Q: How does a nanobody grip a helical surface where small alanines, which offer little to hold, lie among charged side chains that need polar partners? The site is on an NlpC/P60 domain-containing protein from Sphingomonadales.

Target: MSGDRIAAAAADLIGARFKLNGRDPQTGLDCVGVVLAALAVTGRTAPPLPPYSMRRTQLTPFDRLATGQGLRAVDGRSEAGDVLVFRTGPAQWHAAIALPCGQIVHAHAALRRVVGSPVPPDWTIVRHWRL

Starting nanobody: QVQLVESGGGSVQAGGSLRLSCAASGTTSSIKFMGWFRQAPGKEREGVAALWVKFNKTYYADSVKGRFTVSLDNAKNTVYLQMNSLKPEDTALYYCAALLRFEASPSIFGGYQYWGQGTQVTVSA

Backbone model:
């Protein structure tokens, strides 16, 4: 049940501007910002995350963030509201919120927007979290 | 900006059925969730059923699962609550509600902004 509310809130962010380290839908979001904004509809508040650069690719800070929000690691098919982390290239990671029907919401740096789309076929899931 | 009008309430014997309707008007394209709520005398209002409009996905309180069904007629902007196998404990004033903007809430039944006036359902033993 919480997952569907998270997914619906994430879908509502489509069209927001992209901003690296952005946490406010009005000024811009990055991929972590989309996840945190979606989780906020459940009444959760995240502690501040130190700014990160695109050149650092360690997942440990994101794993700590996920567990601190009460998410648990899961296996199998995604469900609406799941937090998915993909490997998108060498030393490159990307976080998204799962929607129904195999879609995701994520912040797209090249398009400079939060978008909804199918998962690109060359992206590999490396983390799968559920509230 | 949204107006909701319930209808279909009435009196019925235990085991019977009723179908409630909620006609929506105004900026209905902005509605994200529709909900059915009820309040019995002396009790707090409780969520009964909800509908995620975009994906036509439904949610039910445990007390009504398997007995109640929510559905949407997009052409009429009308949400229905089919209530089967009614029990005296289902006696309440039933409200339709719409969620247009998300607010922080721990529940699928939280954060609804627009409410109807209610329709009475009475179930006799």

A: In the starting model, binder F33, W52 and F102 cover the target's alanines, while K32 and K57 form salt bridges with target D12 and D4. The CDR3 backbone hydrogen-bonds to target R5. Numbering is sequential along each chain. All structures and effects on binding here come from computation, not measurement.

Q: What does A104W do in CDR3?

A: The alanine grazes target A40, V41 and G43. With tryptophan, computed binding goes down. No reliable pose emerges, so it is only a guess that the ring lacks room in this loop arrangement.

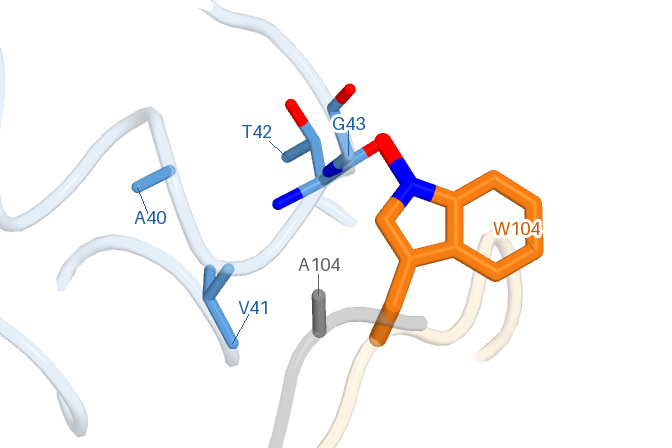
A104W near target A40, V41, T42 and G43, with the old side chain gray, the new one orange and target residues blue. Only one of the repeated predictions is pictured each time, with dashes for its possible hydrogen bonds; a bond that most other predictions lack is treated as absent in the text.

Q: And S107L, in the same loop?

A: The serine's backbone hydrogen-bonds to target R5. Leucine is predicted to weaken binding and leaves the pose uncertain. A small polar residue may suit the loop's shape better.

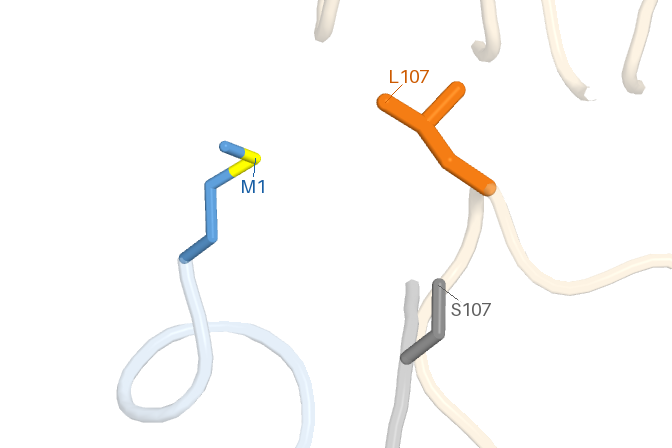
S107L laid onto the baseline pose, beside target M1.

Q: What about G110Q?

A: This CDR3 glycine also bonds to target R5 through its backbone. The design underperforms in silico, with no dependable placement. Glycine may permit a backbone geometry that glutamine resists.

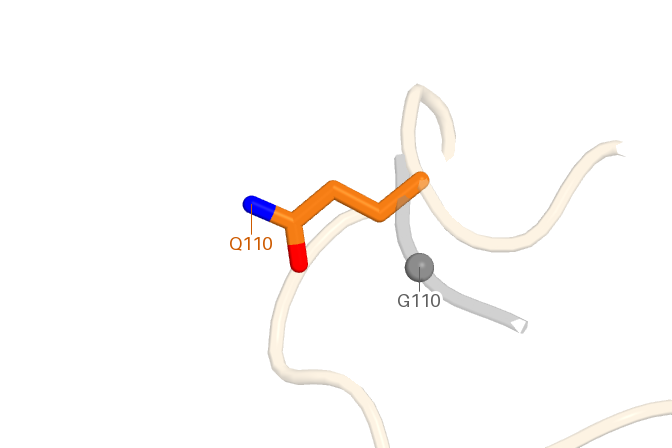
G110Q, with no target residue close enough to draw.

Q: What happens with F102L?

A: The CDR3 phenylalanine lies against target A8, A9 and D12. The modelled interface improves, making this the baseline. Leucine keeps the alanine contacts but leaves D12. Binder A104 takes over from S105 in backbone bonding to target V41 and meets T42, while binder I108 reaches target D4. Binder S107 loses its bond to R5, and K32 its packing against D12. The smaller side chain seems to let CDR3 settle differently.

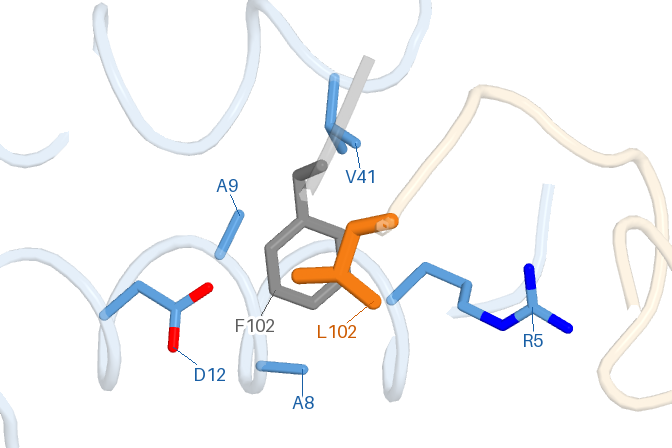
F102L with target R5, A8, A9, D12 and V41.

Q: How does K57M fare in CDR2?

A: The lysine pairs with target D4 and now rests against P100. Methionine brings a predicted loss and no trustworthy pose. It resembles lysine in shape, so the missing charge is the likely cause.

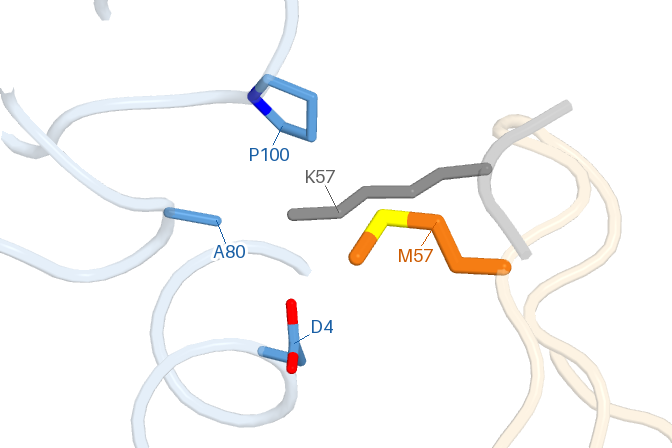
K57M with target D4, A80 and P100.

Q: And K57L?

A: This replaces the same partner of target D4 and P100. Computed binding drops sharply, and the pose is unresolved. Leucine cannot form the salt bridge, and its branching may fit poorly too.

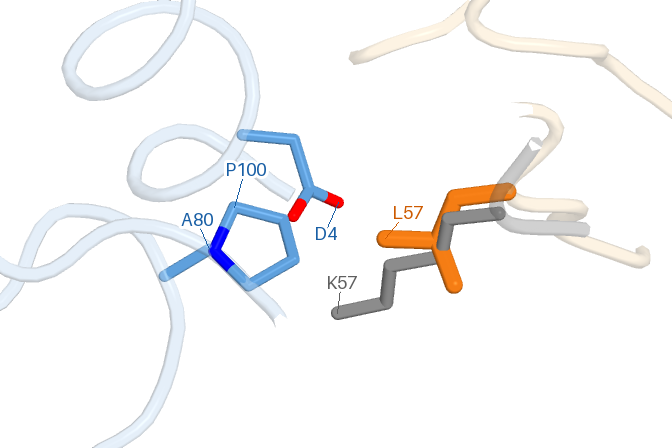
K57L with target D4, A80 and P100.

Q: What does L99F do in the binder's CDR3?

A: That leucine only brushes target R5. The predicted loss is large. There is no reliable pose to explain it, though a ring might crowd the base of the loop.

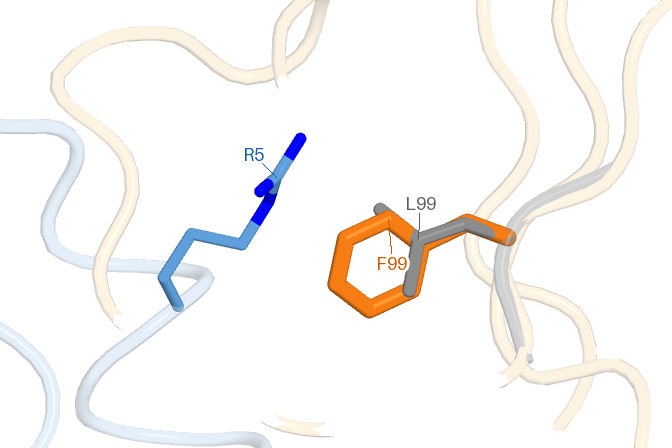
Binder L99F laid onto the baseline pose, near target R5.

Q: What about K57R?

A: Again the starting point is lysine's contact with target D4 and P100. The modelled interface deteriorates. Arginine keeps the salt bridge but loses P100, and the contact shifts that accompanied F102L elsewhere reverse. Charge alone appears insufficient, and lysine's shape probably matters too.

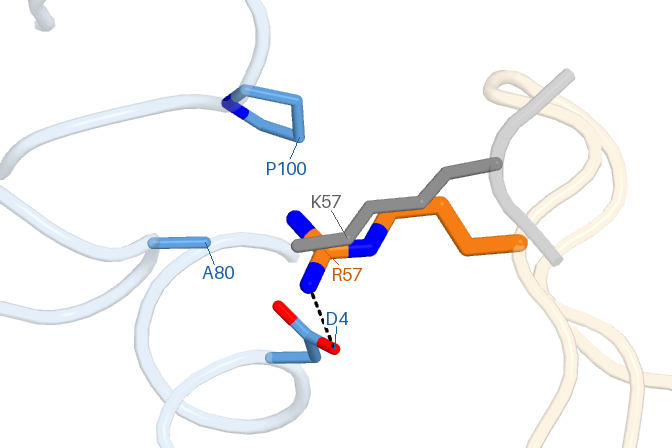
K57R with target D4, A80 and P100.

Q: And K57Y?

A: Tyrosine replaces the lysine spanning target D4 and P100. It is predicted to weaken binding greatly, with no clear docking position. A neutral, rigid ring presumably supplies neither the charge nor the fit.

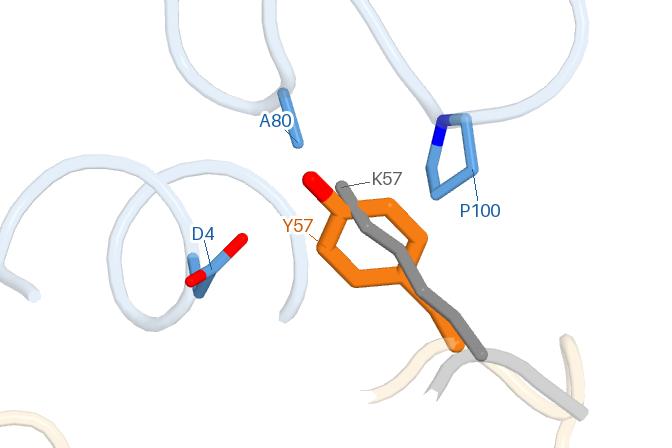
K57Y with target D4, A80 and P100.

Q: How does binder L99Y compare with the baseline?

A: The leucine has just its glancing contact with target R5. The design underperforms badly in silico and yields no credible pose. As with phenylalanine, aromatic bulk may disturb CDR3.

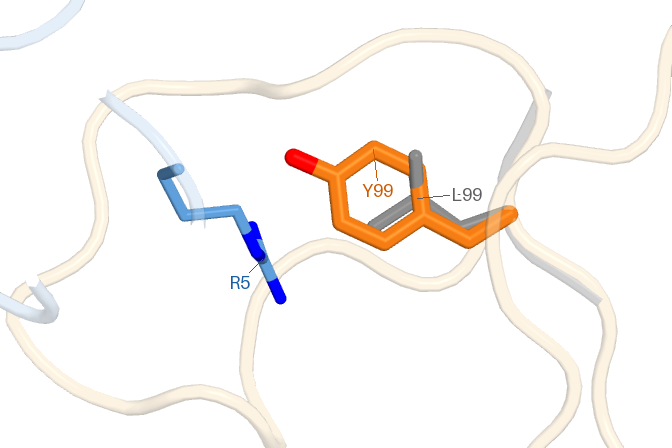
Binder L99Y laid onto the baseline pose, near target R5.

Q: What comes of F109L?

A: This CDR3 phenylalanine scarcely meets target R5. Computed binding falls steeply, and the placement is uncertain. Target contacts do not explain this; the ring may brace the loop from within.

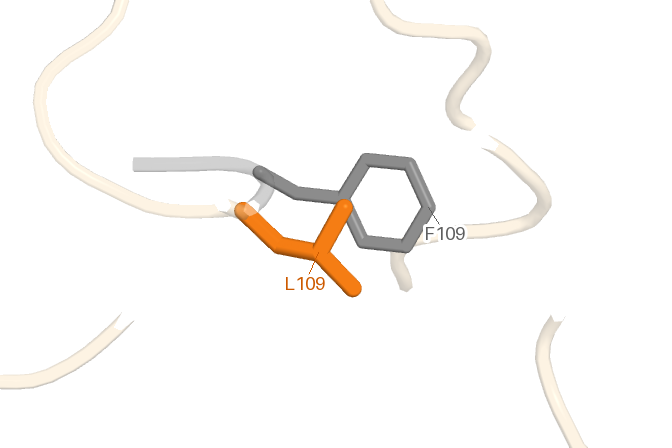
F109L, with no target residue close enough to draw.

Q: What does A104W do on the baseline carrying F102L?

A: Here the alanine has a backbone bond to target V41 and touches T42. The predicted gain is large, and F102L/A104W becomes the baseline. Tryptophan gives up that bond but packs against target R5, V41 and T42. Only F102L separates this from the earlier A104W design, so the leucine plausibly positions the loop where the broad ring can bury surface.

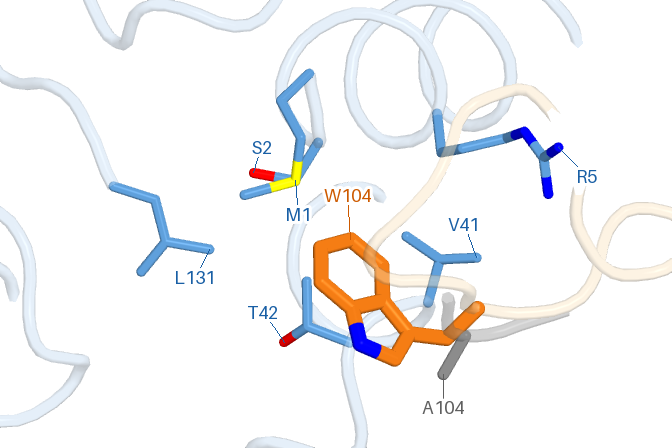
A104W with target M1, S2, R5, V41, T42 and L131.

Q: And G110S?

A: The glycine still holds target R5 through its backbone. Serine is predicted to weaken binding. The bond survives, but binder W104 loses contact with R5, suggesting that even a small side chain shifts the loop.

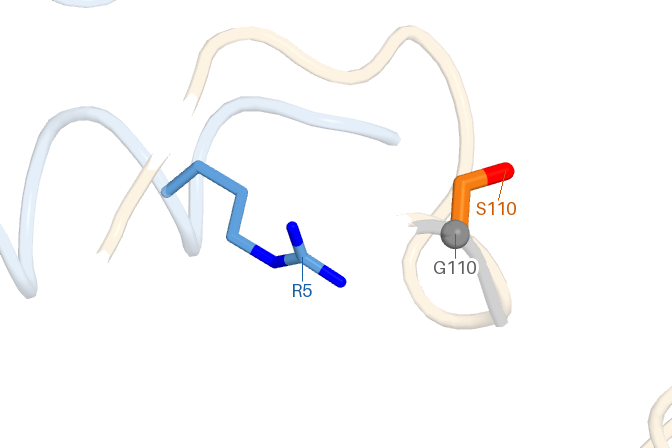
G110S with target R5.

Q: What about F33L in CDR1?

A: The phenylalanine sits against target R5 and A8. The modelled interface deteriorates markedly. Leucine loses A8 and only skims R5, although binder S107 regains its bond to R5. The smaller side chain probably leaves the helix poorly covered.

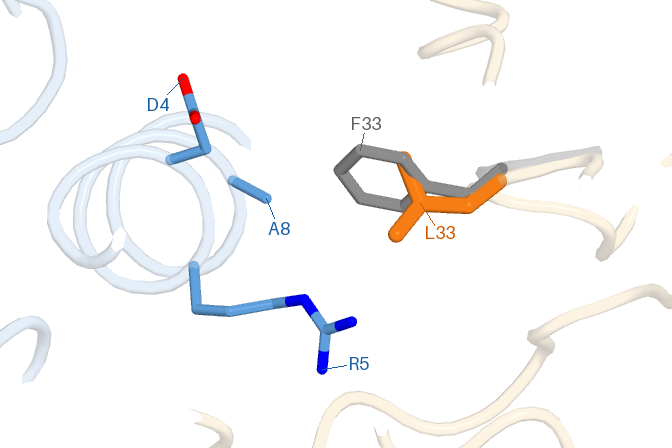
F33L with target D4, R5 and A8.

Q: How does binder L99W fare?

A: The leucine remains at the fringe of target R5. Tryptophan brings a large predicted loss, without a settled pose. All three aromatic substitutions here fit the idea of limited space inside the binder.

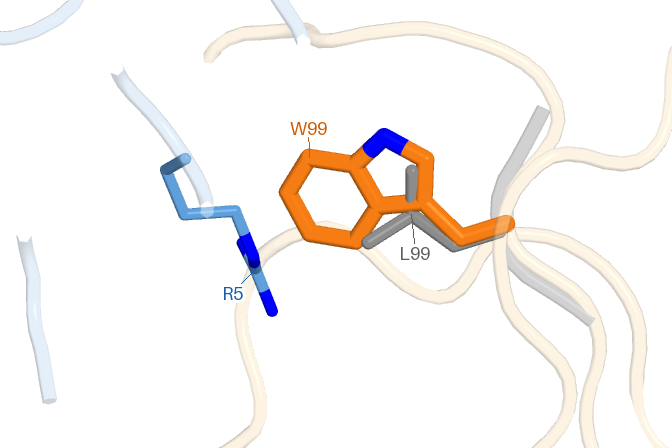
Binder L99W laid onto the baseline pose, near target R5.

Q: And V53P in CDR2?

A: The valine makes no consistent target contact. The design outperforms the baseline in silico and replaces it. Proline makes no consistent contact either, but binder S107 recovers its backbone bond to target R5. Proline may stiffen CDR2, though the contacts do not establish why it helps.

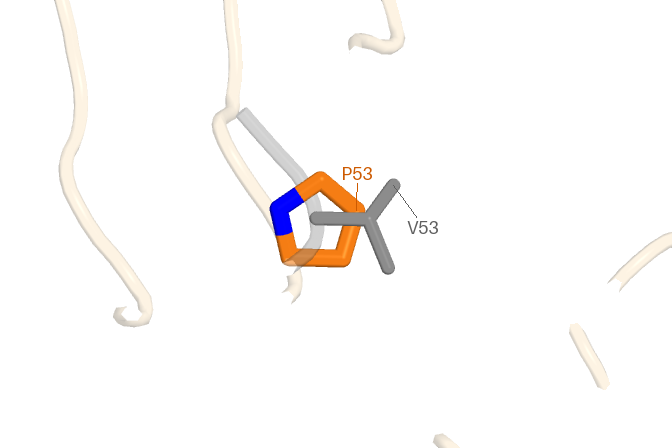
V53P, with no target residue close enough to draw.

Q: Which design comes out best overall?

A: V53P/F102L/A104W, with computed binding far above the start and a confidently modelled interface. Its W104 contacts target M1, R5, I6, V41, T42 and L131.

Final sequence: QVQLVESGGGSVQAGGSLRLSCAASGTTSSIKFMGWFRQAPGKEREGVAALWPKFNKTYYADSVKGRFTVSLDNAKNTVYLQMNSLKPEDTALYYCAALLRLEWSPSIFGGYQYWGQGTQVTVSA

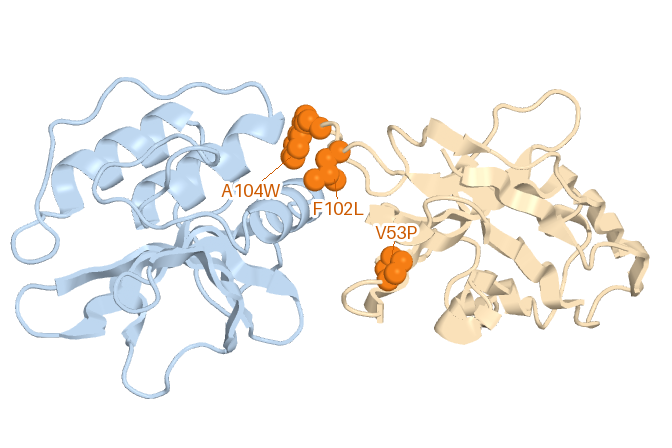
The final complex, with the target pale blue, the binder pale orange and the V53P/F102L/A104W side chains as orange spheres.

Q: So what does this target want from a binder?

A: The predictions favor nonpolar cover flanked by positive charges. Binder aromatics F33, W52 and F55 together cover target A7, A8, L99 and P100. Binder K32 pairs with target D12, while K57 and Y59 engage target D4. In CDR3, they favor leucine at 102 over the target's alanines, tryptophan at 104 when that leucine is present, and backbone bonds from 103, 107, 108 and 110 to target R5.

They also favor binder residues that probably shape the loops: proline at 53, leucine at 99, serine at 107, phenylalanine at 109 and glycine at 110. They disfavor replacing the binder's K57, even with arginine, shrinking its F33 or F109 to leucine, and putting an aromatic ring at its position 99.